# Substitutions in a nanobody directed at a Campylobacteraceae cation transporter

The target is a cation transporter from the Campylobacteraceae, and the sequence used may represent a single domain of it. The binding site is largely helical, with a short stretch of strand and adjoining loops. The binder is a 112-residue nanobody, numbered sequentially along its chain and not by an antibody scheme. All structures and binding outcomes described here are computational predictions, not measurements.

Target sequence: MEITTKDVLRVISYCSLIHHINGRLRVRVSPSIKKELNGFSKAEIESYGHEIKSAIENFSGIKNVKVNKKVASVTIEYDSEILPKSFWDDLLNGKNADEAVVKFNQLIKESA

Starting nanobody: EVQLVESGGGLVQAGGSLRLSCVASGITDDLFVMAWYRQPPGNERDWVATIKVGGTNYADSVKGRFTVSRDNAKNTLYLQMNSLEPEDTATYYCWDALNQIWGQGTLVTVSS

Backbone model:
């Protein structure tokens, strides 16, 4: 699996920062993200969501991913020595996205 | 082809206000990740603010003084700058992360 810069930027376009301290990031996901789900069945959405969450949790540098559907938020706990706070801050602002994508693809390969 | 054109820069006294515009042409996607950066004389280009579908975010140095907004119908990004300080003197650039393109810049000079 290889992630592109556009894939990442499309996802972050829906996210807003709730809270970010070193090692713990919380974002709200805009309901507009439902547009990306058009053409998928309810079963496909549930299956892909489970696969995506599991894949993220297995990345080197990710400690935990918590999804709160009630308030549409995602909390990520991470190892700041592997994925520093600035990496996440840059990503959320669309900064250095190419470098972030290289890092994510490296982590995917290391987790395989 | 996407093109970005900034305008609205100029000379302003400390404590004053300016509004910058960035007109985007050639946009074909309703998603956006757009930002304002600034380059003070003799320094690197610094991030100022980001706007995306999910929300906005600001550099600490401008929080409460600057407001980024977007007119979707006109594909125009704005930066409202209030309570300007001499340290805000810079060339301001508009950036579109999804298309990886910069505008030409508009100079803001804040005099004491």
């Amino acid at each position: 699996m290889e992630i592109t810069t556009k894939d990442v930027l499309r996802v972050i376009s829906y996210c807003s920062l709730i809270h970010h301290i070193n090692g713990r990031l919380r974002v709200r996901v805009s309901p507009s993200i439902k547009k990306e789900l058009n053409g998928f069945s309810k079963a496909e959405i549930e299956s892909y969501g489970h696969e995506i969450k599991s894949a993220i949790e297995n990345f080197s540098g990710i400690k935990n991913v918590k999804v709160n559907k009630k308030v549409a938020s995602v909390t990520i706990e991470y190892d700041s020595e592997i994925l520093p706070k600035s990496f996440w801050d840059d990503l959320l602002n669309g900064k250095n996205a190419d470098e972030a994508v290289v890092k994510f693809n490296q982590l995917i390969k290391e987790s395989a | 082809e996407v093109q970005l054109v900034e305008s609205g820069g100029g000379l302003v006294q400390a404590g004053g206000s300016l509004r910058l515009s960035c007109v985007a042409s050639g946009i074909t996607d309703d998603l956006f990740v757009m930002a304002w950066y600034r380059q003070p004389p003799g320094n690197e280009r610094d991030w100022v603010a980001t706007i995306k579908v999910g929300g906005t975010n600001y550099a600490d140095s401008v929080k409460g003084r600057f407001t980024v907004s977007r007119d979707n119908a006109k594909n125009t990004l704005y930066l409202q700058m209030n309570s300007l300080e001499p340290e805000d003197t810079a060339t301001y650039y508009c950036w579109d992360a999804l298309n990886q393109i910069w505008g030409q810049g508009t100079l803001v000079t804040v005099s004491s």

In the starting complex, the nanobody's CDR1 lies along the target helix bearing Arg10, Ser13 and Tyr14. CDR2 hydrogen-bonds to the backbone around target Ser13, CDR3 rests on target Leu9, and framework residue Trp47 meets target Asn93. Each mutant is made from, and compared with, the best design so far, called the template.

## N57F

What N57F does is reduce predicted binding. Asn57, in the nanobody's CDR2, only grazes target Leu17 and Asn93, and with phenylalanine there the complex cannot be modelled confidently. So little contact is at stake that the original interactions do not explain the loss.

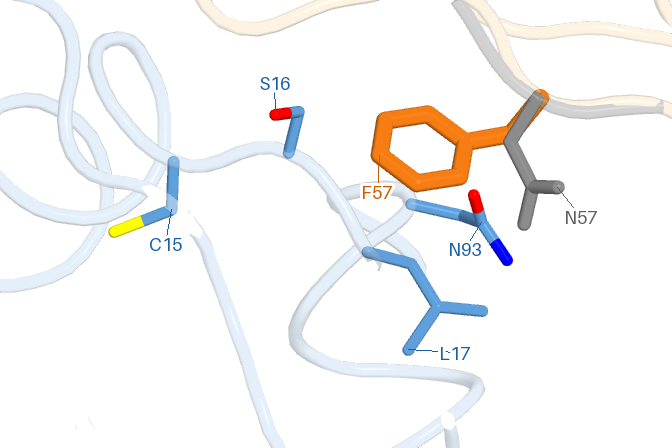
N57F near target Leu17 and Asn93, with the mutant laid onto the template's pose; in all close-ups the old side chain is gray, the new one orange and target residues blue. Throughout, dashed lines are the polar contacts of just the one model drawn; the text counts only contacts that most of the models share.

## K52F

The model indicates severely impaired binding for K52F. Lys52, also in CDR2, lies against target Ile12 and Ser13 and hydrogen-bonds to the backbone of target Cys15 and Leu92. A phenyl ring cannot donate such bonds, which may be why no reliable pose emerges.

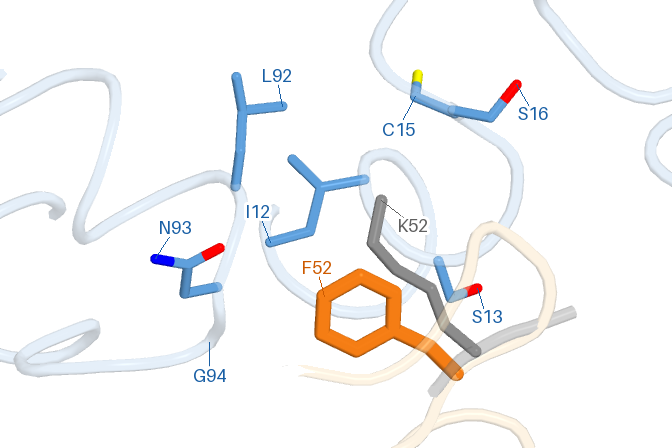
K52F with target Ile12, Ser13, Cys15 and Leu92.

## K52I

Computed binding is much weaker with K52I, and the binder's placement is again uncertain. Isoleucine is short, branched and nonpolar, so it presumably forfeits the lysine's backbone hydrogen bonds without supplying enough packing in return. The starting design remains the template.

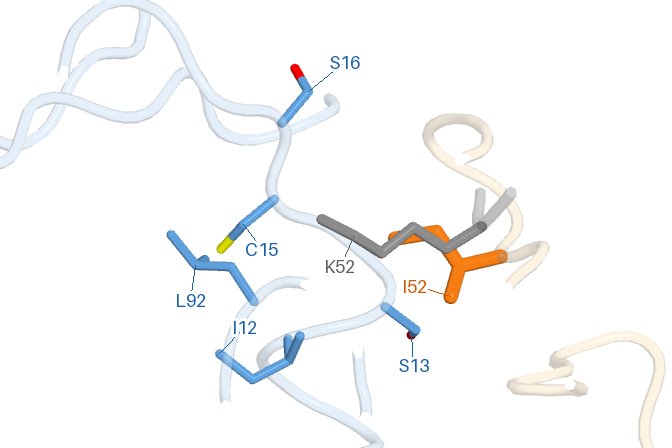
K52I beside target Ile12, Ser13, Cys15 and Leu92.

## L98T

The effect of L98T is to boost predicted binding. In CDR3, Leu98 packs against target Leu9, whereas the smaller, more polar threonine rests on target Lys6. CDR1 rearranges as well: Asp30 forms a salt bridge with target Lys6 and Phe32 settles onto target Leu9 and Arg10, while Asp29 leaves Arg10 and Leu31 leaves Arg10 and Tyr14. The gain may come from this reseating as much as from the threonine itself. This mutant becomes the template.

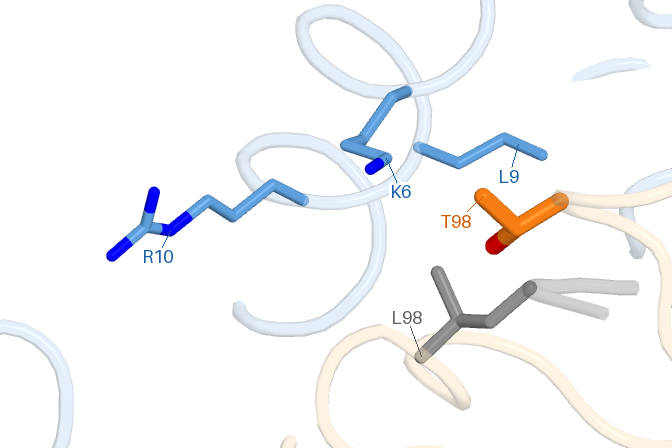
L98T with target Lys6, Leu9 and Arg10.

## N57F with Thr98

On this template, the model gives greatly impaired binding for N57F. Asn57 now hydrogen-bonds to target Asn93, and phenylalanine can only pack against it. The pose shifts, bringing framework Tyr37 into hydrogen bonds with target Ala97 and Asp98. However, the binder's Asp30 loses target Lys6 and approaches the like-charged Glu36, and Val33 and Trp47 lose packing contacts. These costs apparently outweigh the new bonds.

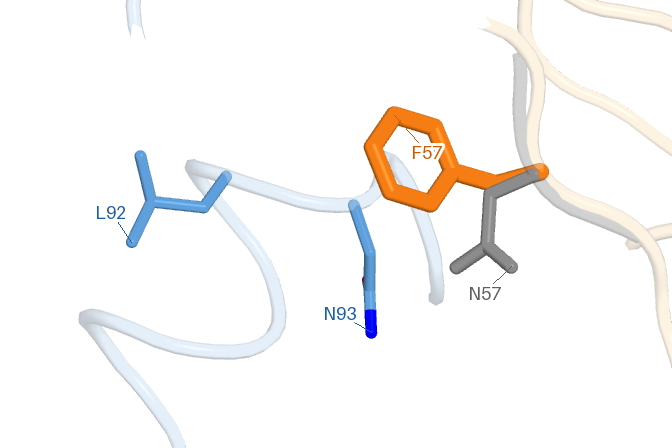
N57F near target Leu92 and Asn93, with the template laid onto the mutant's pose.

## F32E

Binding is computed to be far weaker with F32E, which yields no dependable pose. The binder's Phe32 covers target Leu9 and Arg10. Glutamate could complement the arginine's charge, but it is probably a poor replacement for a ring lying against leucine.

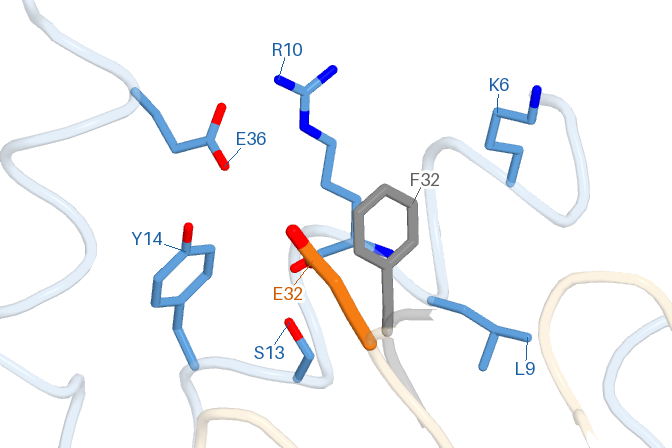
F32E near target Leu9, Arg10 and Glu36, with the mutant laid onto the template's pose.

## G54N

G54N sharply reduces predicted binding and leaves the docking unresolved. Gly54, in CDR2, makes a backbone-to-backbone hydrogen bond with target Ser13. Asparagine could in principle keep that bond, so its polar side chain may fit badly here, although the contacts do not establish this.

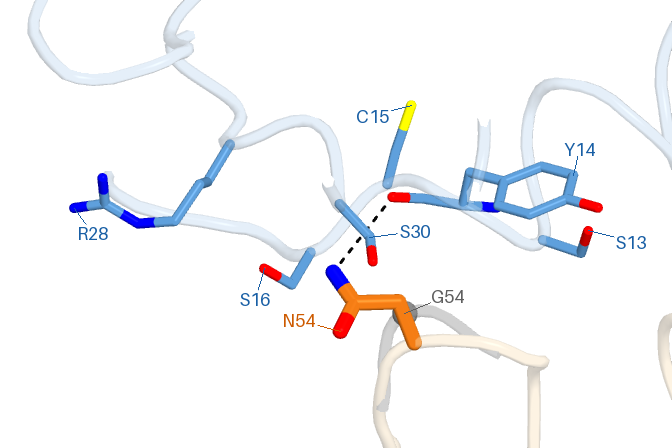
G54N with target Ser13, Tyr14, Ser16 and Ser30.

## F32E and T98L

Model output for F32E with T98L shows impaired binding. In a shifted pose, the binder's Glu32 trades the ring's packing for a salt bridge with target Arg10, but also sits near the negative Glu36. The restored Leu98 spreads from target Lys6 across Leu9 and Arg10. The loss is milder than with F32E alone, perhaps because leucine covers the surface that the ring vacates.

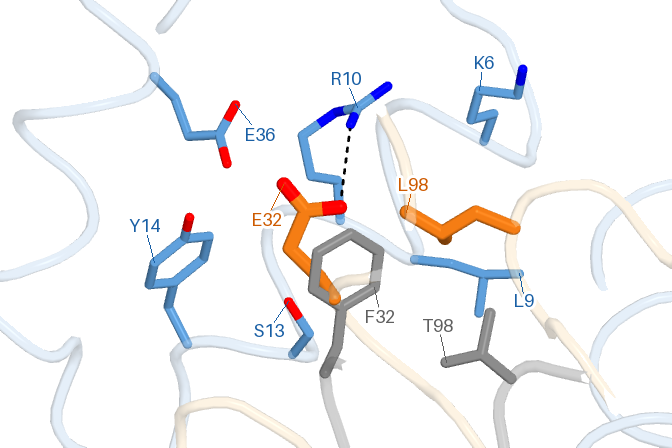
F32E and T98L with target Lys6, Leu9, Arg10 and Glu36.

## F32E and N57F

The computed result for F32E with N57F is much weaker binding, with no trustworthy pose. The pair removes both the ring on target Leu9 and Arg10 and the side-chain hydrogen bond to target Asn93. Each substitution is unfavorable alone on this template, and neither rescues the other.

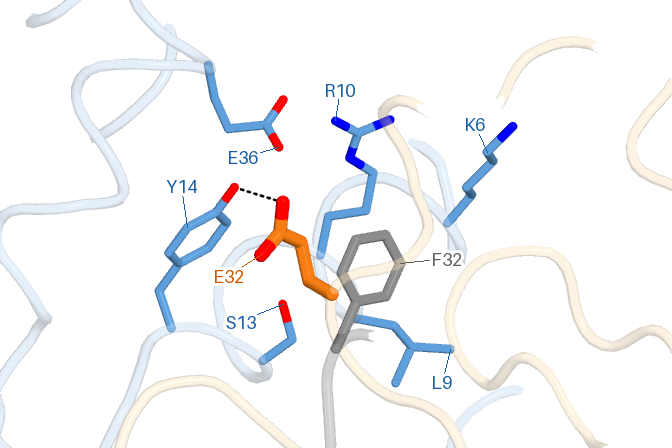
The F32E substitution of this mutant, near target Leu9, Arg10 and Glu36.

## K52H

What K52H does is cut predicted binding steeply, leaving the binder's position in doubt. The template's Lys52 still touches target Ser13 and bonds to the backbone of Cys15 and Leu92. Histidine can donate hydrogen bonds, but it is shorter, stiffer and mostly uncharged, and probably cannot reproduce that arrangement.

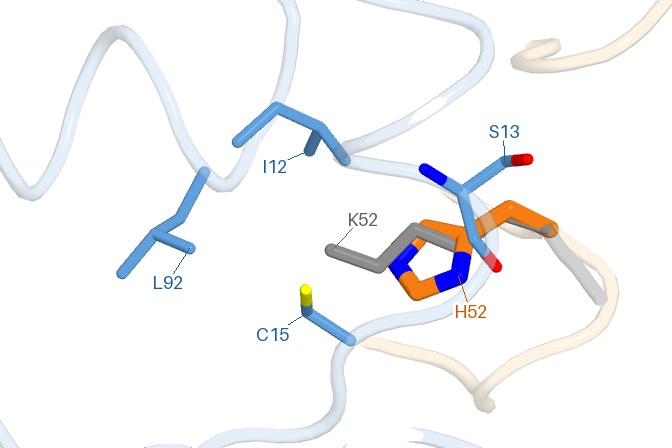
K52H with target Ser13, Cys15 and Leu92.

## V53S

The model reports strongly impaired binding for V53S. Like Val53, the serine in CDR2 keeps a backbone hydrogen bond with target Ser13 and touches Tyr14. Elsewhere, target Lys6 exchanges its salt bridge with the binder's Asp30 for a hydrogen bond with Asn99. Serine may cover the tyrosine ring less well than valine, but the contacts hardly account for so large a loss.

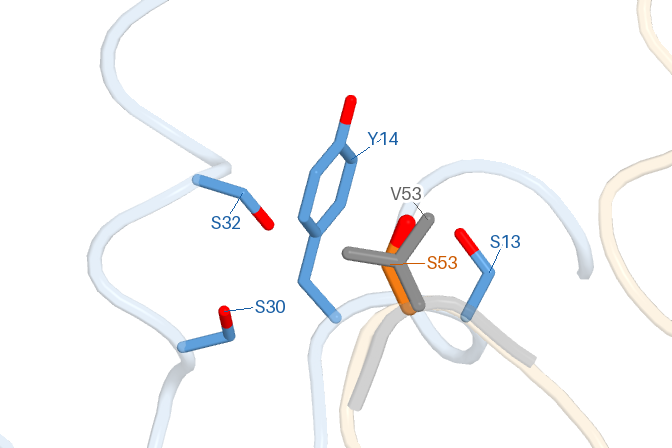
V53S beside target Ser13 and Tyr14.

## F32Q

Computed binding weakens with F32Q. The binder's Gln32 hydrogen-bonds to target Ser13 but abandons the packing on Leu9 and Arg10. The penalty is smaller than for glutamate alone, which suggests that losing the ring is costly and that a negative charge adds to the cost.

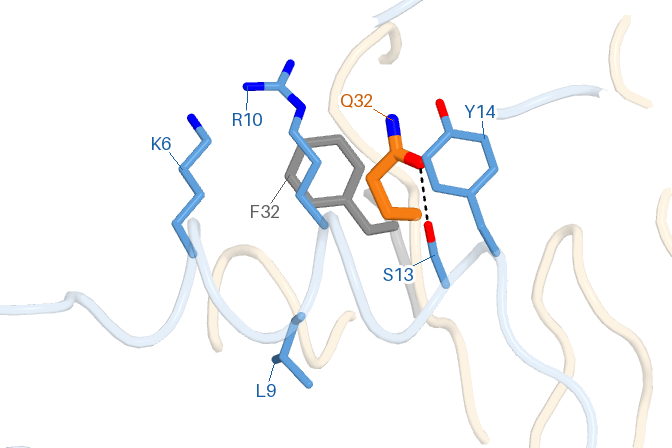
F32Q with target Leu9, Arg10 and Ser13.

## T50R

T50R greatly reduces predicted binding, and no convincing complex results. Thr50, in CDR2, fits against target Asn93 and hydrogen-bonds to its backbone. Arginine is probably too long for so close an approach to this loop.

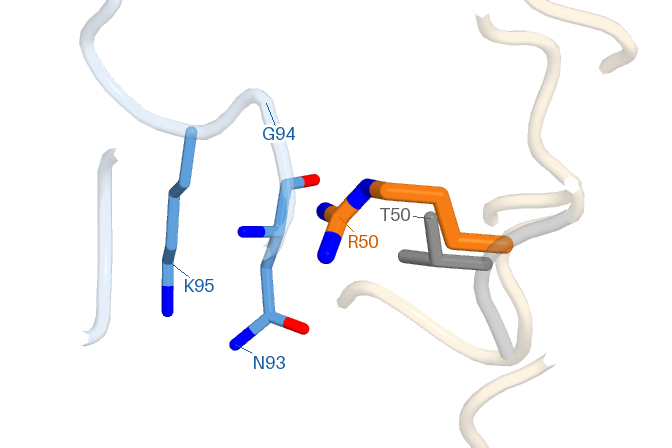
T50R beside target Asn93, Gly94 and Lys95.

## V33F and N57F

For V33F with N57F, the model returns badly impaired binding. In CDR1, Phe33 keeps the valine's contacts with target Leu9 and Ser13 and extends to Asn93 and Gly94. Phe57 gives up the asparagine's hydrogen bond and only brushes target Ser16 and Asn93, while the binder's Thr50 loses its packing on Asn93. N57F alone already carries a large penalty, so the contribution of V33F is unclear. The L98T design remains the template.

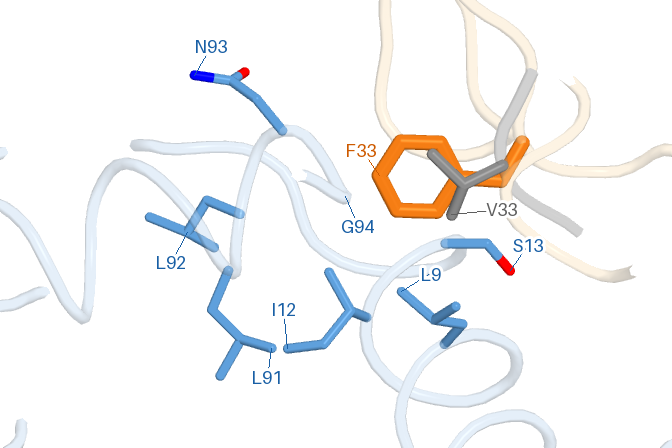
The V33F substitution of this mutant, with target Leu9, Ser13, Asn93 and Gly94.

## K52F and G54V

Binding is computed to be tighter for K52F with G54V. The binder's Phe52 replaces the lysine's hydrogen bonds with packing across target Ile12, Ser13, Leu92, Asn93 and Gly94. Val54 retains the backbone bond to target Ser13 and adds contact with Tyr14. The pose shifts, so that the binder's Asp29 takes over target Lys6 from Asp30, Trp47 meets target Lys95, and Thr50 bonds to the backbone of target Gly94.

Nonpolar packing thus seems able to replace the lysine's polar anchoring. Neither substitution can be credited separately, because G54V is untested alone and K52F was unfavorable in the starting design. Both are carried into the new template.

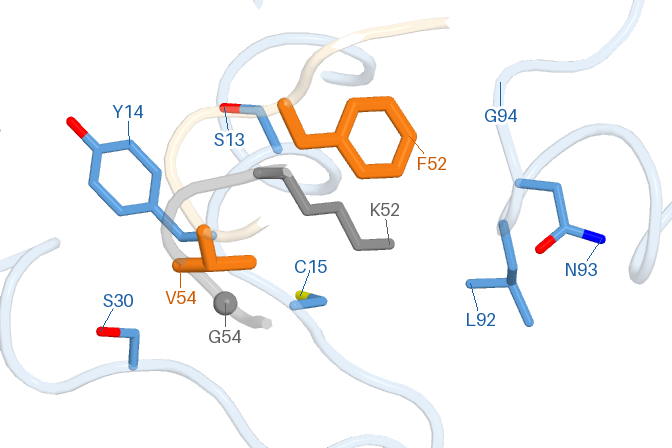
K52F and G54V with target Ser13, Tyr14, Leu92, Asn93 and Gly94.

## F52I

The effect of F52I is a large drop in predicted binding, with no well-defined pose. The binder's Phe52 spans the gap from target Ile12 and Ser13 to the loop at Gly94. Isoleucine is also hydrophobic but presumably lacks the reach and flat surface to do so.

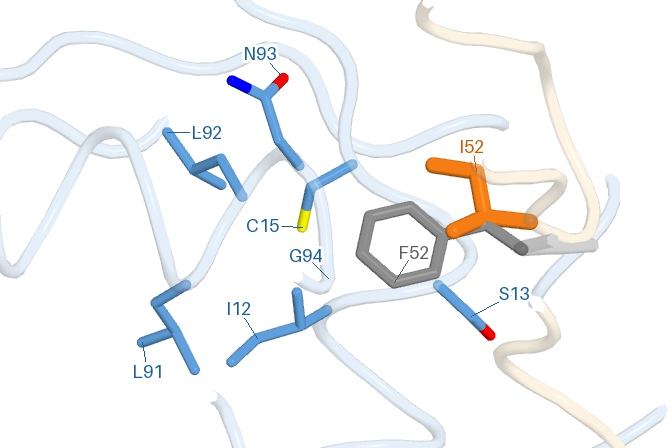
F52I among target Ile12, Ser13, Leu92, Asn93 and Gly94.

## N57F with Phe52, Val54 and Thr98

Here the model indicates improved binding for N57F. Asn57 touches target Asn93 and bonds to its backbone, whereas Phe57 packs across Asn93 and Gly94. The binder's Val54 gains target Ser30 and Tyr37 bonds to the backbone of target Asp98, although Phe52 withdraws from Leu92 and Asn93. The pose adopted with Phe52 and Val54 probably offers the ring a surface that earlier templates did not. The substitution is retained.

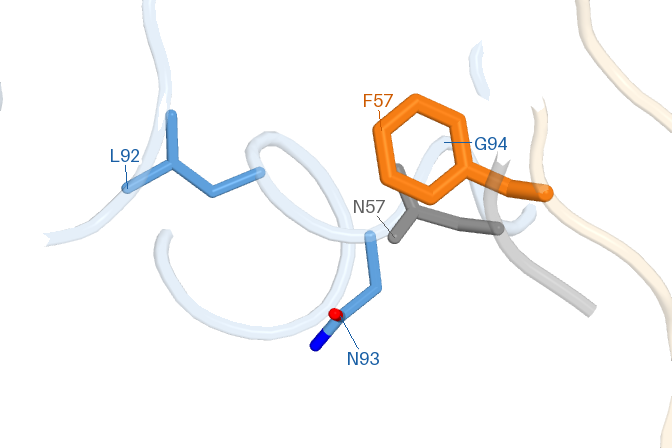
N57F with target Leu92, Asn93 and Gly94.

## The resulting design

The best design carries K52F, G54V, N57F and L98T. Its interface is modelled with confidence, and its predicted binding is far better than that of the starting nanobody.

Final sequence: EVQLVESGGGLVQAGGSLRLSCVASGITDDLFVMAWYRQPPGNERDWVATIFVVGTFYADSVKGRFTVSRDNAKNTLYLQMNSLEPEDTATYYCWDATNQIWGQGTLVTVSS

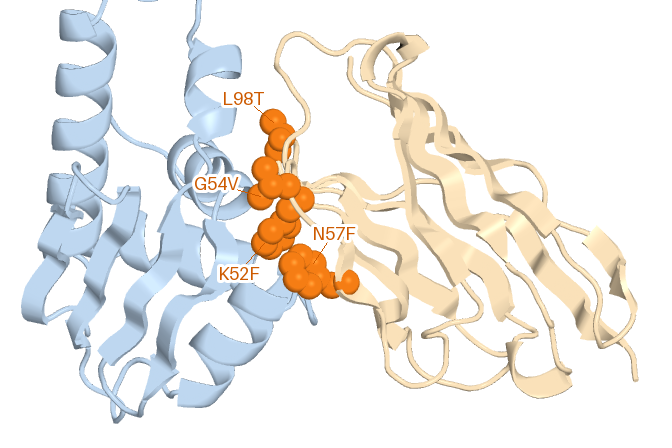
The final complex, with the target pale blue, the binder pale orange and the side chains that differ from the start as orange spheres.

## What the target asks of a binder

The predictions favor a CDR2 whose backbone at positions 53 and 54 bonds to target Ser13, with valines covering Tyr14. Binder position 52 appears to need a side chain that reaches across the site: lysine in the earlier poses or, preferably, phenylalanine accompanied by Val54. Only with that pair in place is Phe57 favored, joining the compact Thr50 and Trp47 on the target loop from Asn93 to Lys95.

Along the target's first helix, the preference is for an aromatic ring at binder position 32 against Arg10, with threonine at 98 and a nearby aspartate engaging Lys6. The binder's Tyr37, Trp95, Gln100 and Trp102 also contact the target helix from Ala97 to Asn105, though no mutant tests their importance.

The predictions disfavor glutamate or glutamine at binder position 32, arginine at 50, isoleucine or histidine at 52, serine at 53 and asparagine at 54. They also caution against judging a substitution apart from its neighbors, since both Phe52 and Phe57 are unfavorable in one background and belong to the best design in another.